Side-chain swaps in a minibinder against ferrous iron transport protein A

A glycine at the end of an exposed strand marked the site on the target, ferrous iron transport protein A from Gammaproteobacteria. A 73-residue minibinder laid one of its own strands alongside it, backbone to backbone, among the target's leucines, valines and arginines. All structures and binding outcomes here were computed from a model of the interface, and none was measured.

Target sequence: MDAAVAADNIVTLDHVPTWAQARITRIQGDKGLARRLLGLGLRVGSEITVLQQRRRGVVVASAGTRVALGSSVADKLLMQPLDQ

Starting binder sequence: HERRVRLEGLPRKIRDFLLWFLPAFPGTPDVDIVAIPRPPGVALIIEAPTGRRAAATADRDGNPQILHPLPPQ

Folding the sequences together gives this model.
């Protein structure tokens, strides 16, 4: 029950509102993508803030740097929204 | 072998991604771009005259994946 409730709160990164914080809960897709994201500090458990949502992708802030992620990457990042 | 390209010489999806997101990274409008084949896709190193650099990757279909700053050399 608790796991199902938590899953109901999970959205892909492209659905996290601008200026909201969220935590990465899972990275779908190939291992090369996950490895490149890890090198940028974007891993399961990372907390990010969405700076811009655009048609072609999203800009996020993580650990004082900005990363732009194309929409095909953003829809593979499962996020748990954070309260404040 | 690395190849320098102008922005206009990039595939449309990659060019549009760079133009849409580069303002989030200072110094990028007047840039040199070095394209490196990295199967199944491509990697781009973007360098501004100020010395600031960024990296971008795209898949084999030309869809942009990641753009991020690089440290200075």
């Amino acid at each position: 029950m608790d796991a199902a409730v938590a899953a109901d709160n999970i959205v892909t990164l492209d659905h996290v509102p601008t200026w909201a914080q969220a935590r990465i809960t899972r990275i779908q897709g190939d291992k090369g993508l996950a490895r490149r994201l890890l090198g940028l500090g974007l891993r399961v458990g990372s907390e990010i803030t969405v700076l811009q949502q655009r048609r072609r992708g999203v800009v996020v802030a993580s650990a004082g740097t900005r990363v732009a992620l194309g929409s095909s990457v953003a829809d593979k990042l499962l996020m748990q929204p954070l309260d404040q | 072998h690395e190849r320098r390209v102008r922005l206009e010489g990039l595939p449309r999806k990659i060019r549009d991604f760079l133009l849409w997101f580069l303002p989030a990274f200072p110094g990028t409008p007047d840039v040199d771009i070095v394209a490196i084949p990295r199967p199944p896709g491509v990697a781009l190193i973007i360098e501004a005259p100020t010395g600031r650099r960024a990296a971008a990757t795209a898949d084999r279909d030309g869809n942009p994946q990641i753009l991020h700053p690089l440290p200075p050399q």

The first mutant combined p.Phe17Lys and p.Asn63Tyr. Phe17, in the binder's helix, had rested against target Gly70, while the loop residue Asn63 had no lasting contact. The pair was strongly disfavored by the calculation and was dropped. No reliable bound structure emerged. Placing a charge where a ring had covered the target's strand may have been costly, although the two swaps were not separated.

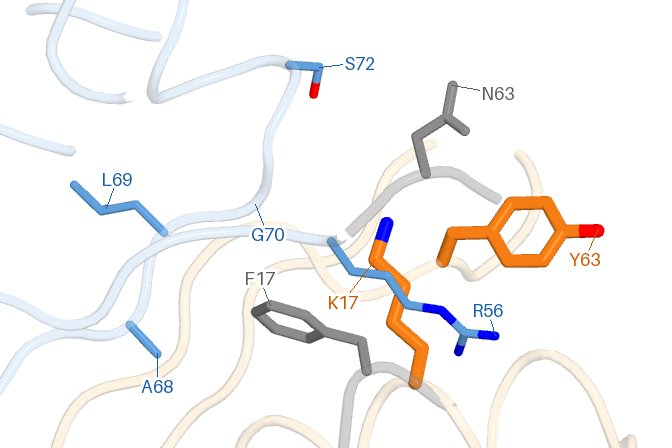
The swaps p.Phe17Lys and p.Asn63Tyr near target Arg56, Ala68, Leu69, Gly70 and Ser72, with old side chains in gray, new ones in orange and target residues in blue. In every panel, a dashed line is a polar contact in that particular model; a bond that most other predictions lack is treated as absent in the text.

The swap p.His68Gly removed a side chain on the binder's pairing strand that had touched target Leu40 and Val67. It was predicted to destabilize the complex severely, and the binder could not be placed with confidence. Glycine probably both gave up that packing and loosened the strand.

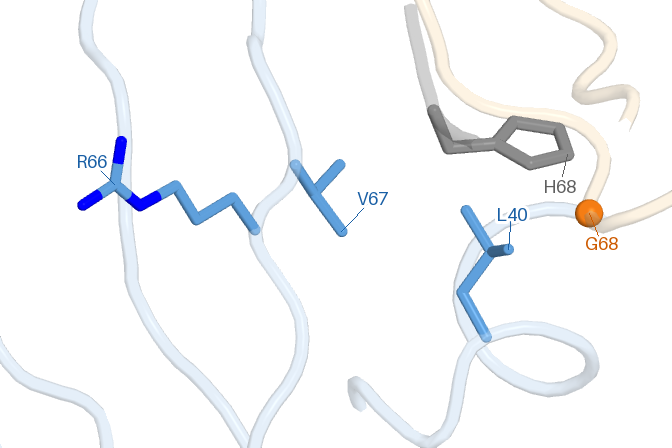
The swap p.His68Gly, overlaid on the earlier pose, with target Leu40, Arg66 and Val67.

Again from the starting design, p.His68Arg was paired with p.Pro69Asp. Binder His68 had lain against target Leu40 and Val67, and its neighbor Pro69 had grazed Thr65 and Arg66. The calculation heavily disfavored this mutant, which had no dependable pose. Charged residues may have suited the nonpolar patch poorly, but either swap could have been responsible.

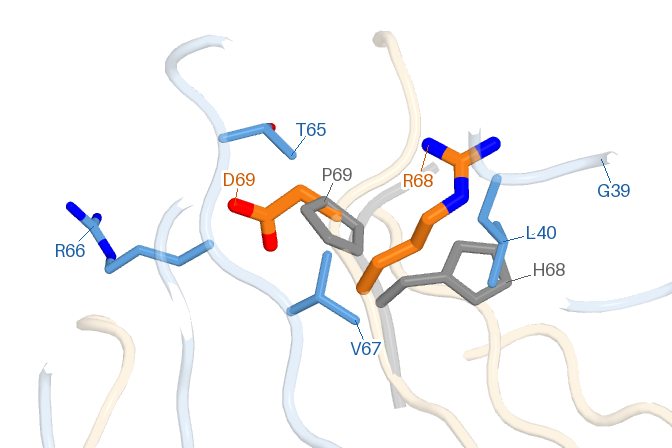
The swaps p.His68Arg and p.Pro69Asp beside target Leu40, Thr65, Arg66 and Val67.

In the loop leading into the pairing strand, p.Pro64Arg replaced a proline that only brushed target Gly70 and Ser72. A large destabilization was predicted, leaving the starting design in place. The bound arrangement was uncertain, and such light contacts did not explain the loss. Proline's rigid backbone may have helped position the strand.

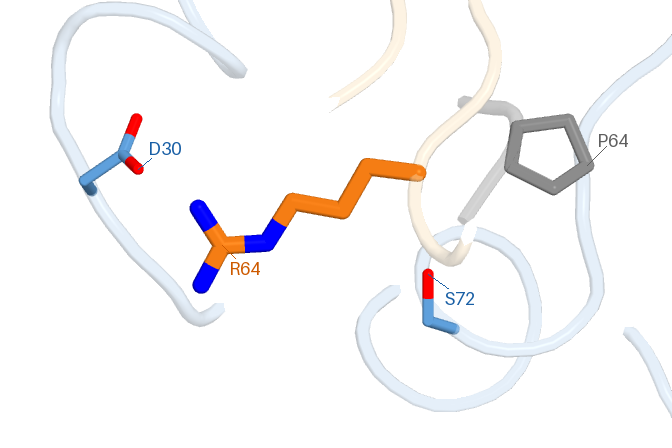
The swap p.Pro64Arg, overlaid on the earlier pose, with target Asp30 and Ser72.

The next mutant carried p.Trp20Glu and p.Pro69Ser. Trp20, on the binder's helix, had leaned on target Arg54, and Pro69 had skimmed Thr65 and Arg66. This combination was strongly favored by the calculation and became the best design so far. Glu20 lay against target Arg54 and Arg56 and formed a salt bridge with the latter, whereas Ser69 made no persistent contact. Binder Phe17 also reached target Leu69, while Phe21 lost touch with Val58. An acid among arginines was the likeliest source of the gain, though neither swap was tested alone.

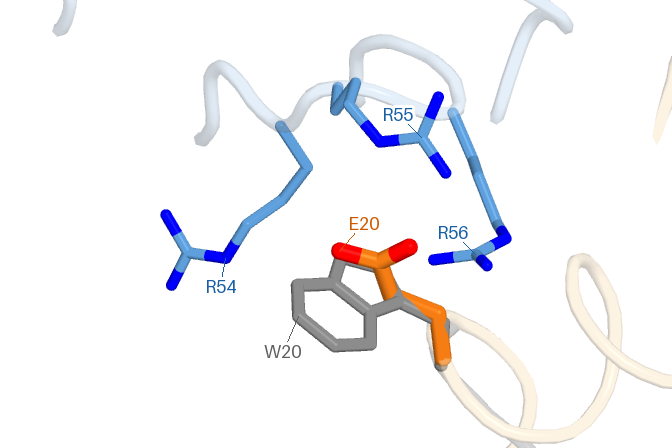
The swap p.Trp20Glu with target Arg54, Arg55 and Arg56.

On that new background, p.Gln65Met altered the pairing strand. Binder Gln65 had hydrogen-bonded to target Arg36, touched Val73 and joined its backbone to that of Gly70. Predicted stability was essentially unchanged, and glutamine was retained. Met65 kept the backbone bond and the Val73 contact and reached target Leu33, but neither it nor binder Thr57 engaged Arg36. New nonpolar packing may have offset the lost interactions.

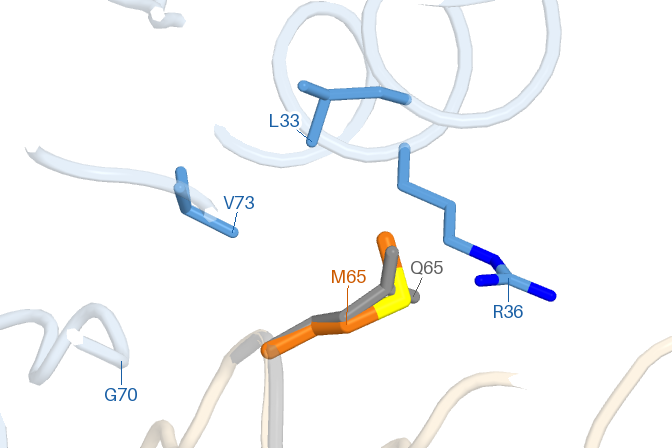
The swap p.Gln65Met among target Leu33, Arg36, Gly70 and Val73.

The swaps p.Asn63Thr and p.Gln65Tyr came together. Binder Asn63 had been in faint contact with target Ser72, while Gln65 had engaged Arg36, Gly70 and Val73. The mutant was disfavored by the calculation and set aside. Tyr65 preserved only the backbone bond to Gly70, and Thr63 made no regular contact. Binder Ile66 came away from target Arg36 and Leu37, although Glu20 gained a hydrogen bond to the Arg56 backbone. A rigid ring perhaps fitted poorly where flexible glutamine and methionine were accommodated.

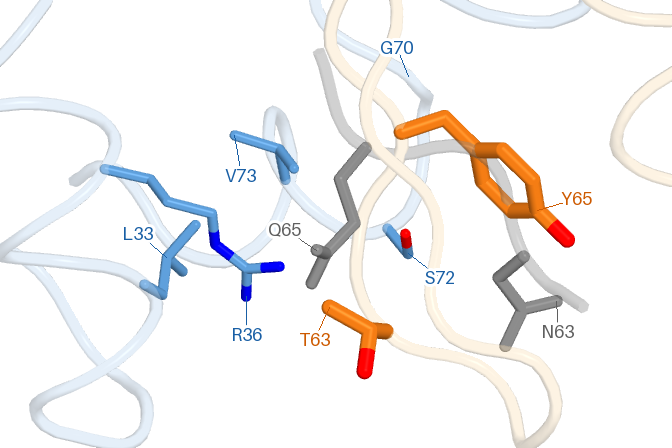
The swaps p.Gln65Tyr and p.Asn63Thr with target Leu33, Arg36, Gly70, Ser72 and Val73.

In the binder's helix, p.Glu20Gln was combined with p.Phe21Arg. Glu20 had formed the salt bridge to target Arg56, and Phe21 had sat among Arg54, Arg56, Gly57, Val59 and Ala68. Together they were predicted to destabilize the complex greatly. Gln20 scarcely reached Arg54, Arg21 touched only Arg54 and Ala68, and binder Asp16 parted from Arg56. Removing an acid and adding a base beside arginines probably compounded the loss of the ring.

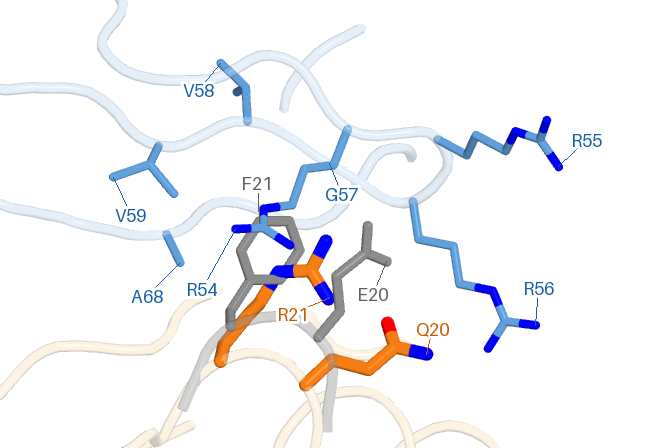
The swaps p.Phe21Arg and p.Glu20Gln facing target Arg54, Arg56, Gly57, Val59 and Ala68.

The single swap p.Phe17Leu replaced the helix ring that covered target Ala68, Leu69 and Gly70. The calculation disfavored it sharply and yielded no trustworthy placement. Since leucine is also nonpolar, hydrophobicity alone appeared insufficient here. A broad, flat ring may lie better over the shallow surface that a glycine leaves.

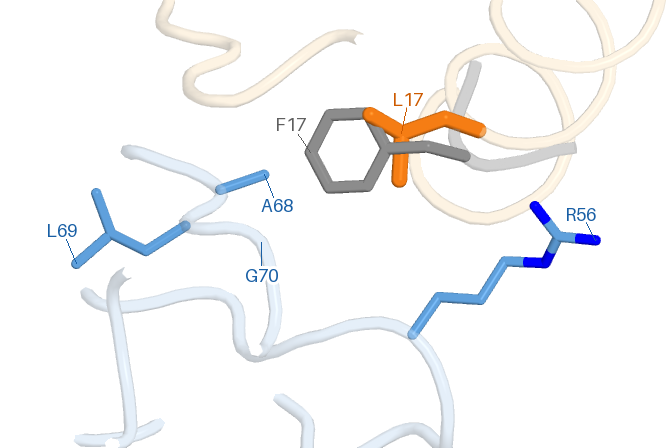
The swap p.Phe17Leu with target Arg56, Ala68, Leu69 and Gly70.

One helical turn along, p.Phe21Lys exchanged the ring that contacted target Arg54, Arg56, Gly57, Val59 and Ala68. The predicted result was a much less stable complex. Lys21 hydrogen-bonded to target Gln52 and the Gly57 backbone and still touched Gly57 and Ala68, while binder Glu20 gained a bond to the Arg56 backbone. These polar links apparently could not repay the reduced packing and the positive charge near arginines, consistent with the earlier Arg21 mutant.

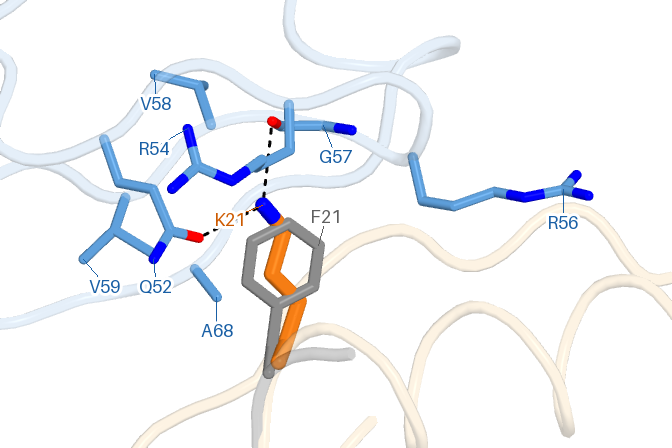
The swap p.Phe21Lys among target Gln52, Arg54, Arg56, Gly57, Val59 and Ala68.

Another mutant joined p.Phe17Ile to p.Phe25Tyr. Binder Phe17 had covered target Ala68 through Gly70, and Phe25, in the loop after the helix, had covered Arg66 through Ala68. It was strongly disfavored by the calculation, with no well-defined complex. Given the leucine result, losing Phe17 might have been enough, so the effect of the tyrosine remained unknown.

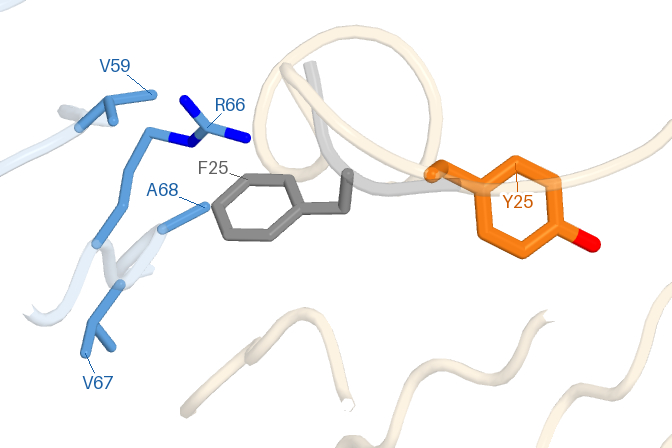
The swap p.Phe25Tyr, overlaid on the earlier pose, with target Val59, Arg66, Val67 and Ala68.

In the binder's third strand, p.Ala43Thr changed a residue with no sustained target contact. It was predicted to stabilize the complex and joined Glu20 and Ser69 in the best design so far. Thr43 also stayed off the target, but binder Glu20 gained a hydrogen bond to the target's Arg56 backbone, and Asn63 settled against Ser72. The effect was presumably indirect, perhaps reflecting threonine's preference for strands.

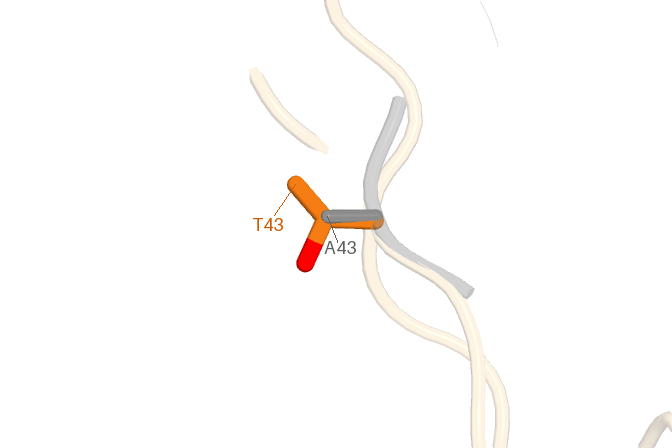
The swap p.Ala43Thr, with no target residue near enough to be drawn.

The swaps p.Gly27Met and p.Pro40Asp then altered binder loop positions, neither of which had steadily touched the target. The calculation favored this mutant, and both swaps entered the best design so far. Asp40 formed a salt bridge with target Arg36, while Met27 found no regular partner. Contacts lapsed between binder Phe17, Phe25 and Asn63 and target Arg56, Val59 and Ser72, respectively. The new charge pair offered a plausible reason, but a contribution from Met27 could not be excluded.

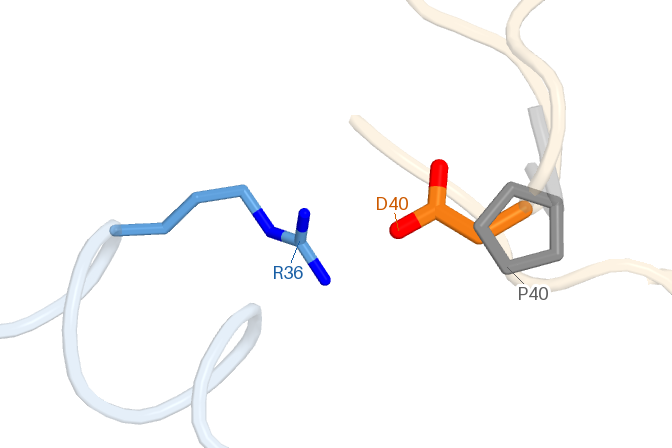
The swap p.Pro40Asp with target Arg36.

Next to the new aspartate, p.Pro39Ala replaced a loop proline that had no consistent contact with the target. The calculation neither favored nor disfavored it appreciably, and proline stayed. Ala39 likewise remained unengaged, suggesting that the interface depended little on this side chain.

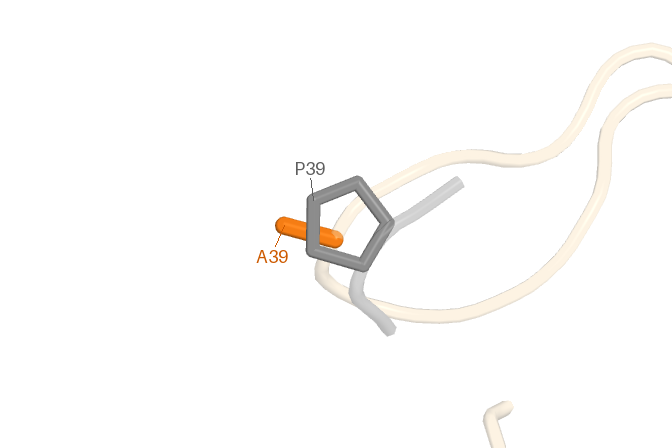
The swap p.Pro39Ala, with no target residue within drawing distance.

The swap p.Glu20Lys was tested with p.Ile66Ser. Binder Glu20 had touched target Arg54 and Arg56 and bonded to the latter's backbone, while Ile66, on the pairing strand, had nestled against Arg36, Leu37 and Leu40. The pair was predicted to destabilize the complex severely and was not kept. Lys20 still touched Arg54, bringing like charges together, and Ser66 made only glancing contacts with Leu40 and the target's strand. Repulsion and lost nonpolar packing could each have contributed.

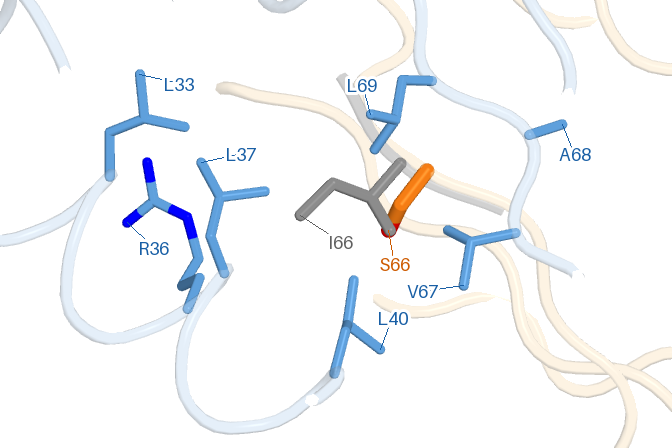
The swap p.Ile66Ser with target Leu33, Arg36, Leu37, Leu40, Val67 and Leu69.

The combination of p.Phe17Asp and p.His68Ile changed both the helix and the pairing strand. Binder Phe17 had lain over target Ala68, Leu69 and Gly70, and His68 against Leu40. The calculation disfavored it by a wide margin and gave no credible bound structure. This matched every other mutant lacking Phe17, so isoleucine at position 68 could not be judged separately.

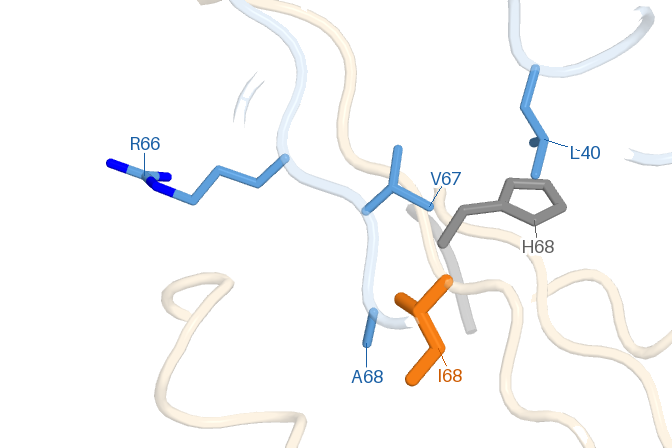
The swap p.His68Ile beside target Leu40, Arg66, Val67 and Ala68.

The best design overall carried p.Trp20Glu, p.Gly27Met, p.Pro40Asp, p.Ala43Thr and p.Pro69Ser. It was strongly favored over the start by the calculation, and its interface was predicted with confidence.

Final binder sequence: HERRVRLEGLPRKIRDFLLEFLPAFPMTPDVDIVAIPRPDGVTLIIEAPTGRRAAATADRDGNPQILHSLPPQ

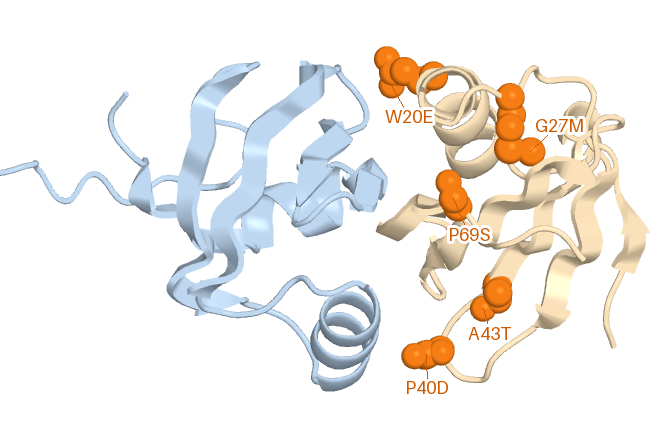
The whole final complex, with the target in pale blue, the binder in pale orange and side chains that differ from the start as orange spheres.

For this target, the predictions favored a binder strand whose backbone paired at Gln65 and Leu67 with target Gly70 and Ala68. Along it, they favored nonpolar bulk at Ile66 against target Leu37 and Leu40, histidine at position 68, a flexible glutamine or methionine at 65, and proline just before. Binder Phe17 and Phe21 supplied aromatic cover for the target's strands, each supported by a single-swap result, and Phe25 extended that cover but was never tested alone.

Around this core, the favored designs set acids against the target's arginines: Glu20 beside Arg54 and Arg56, Asp16 in the final salt bridge to Arg56, and Asp40 paired with Arg36, near which binder Arg38 still placed a like charge. The predictions argued against bases at binder positions 20 and 21, loss of either helix phenylalanine, tyrosine at 65, and very small side chains at 66 or 68, with the caution that the evidence at 20, 65 and 66 came from paired swaps.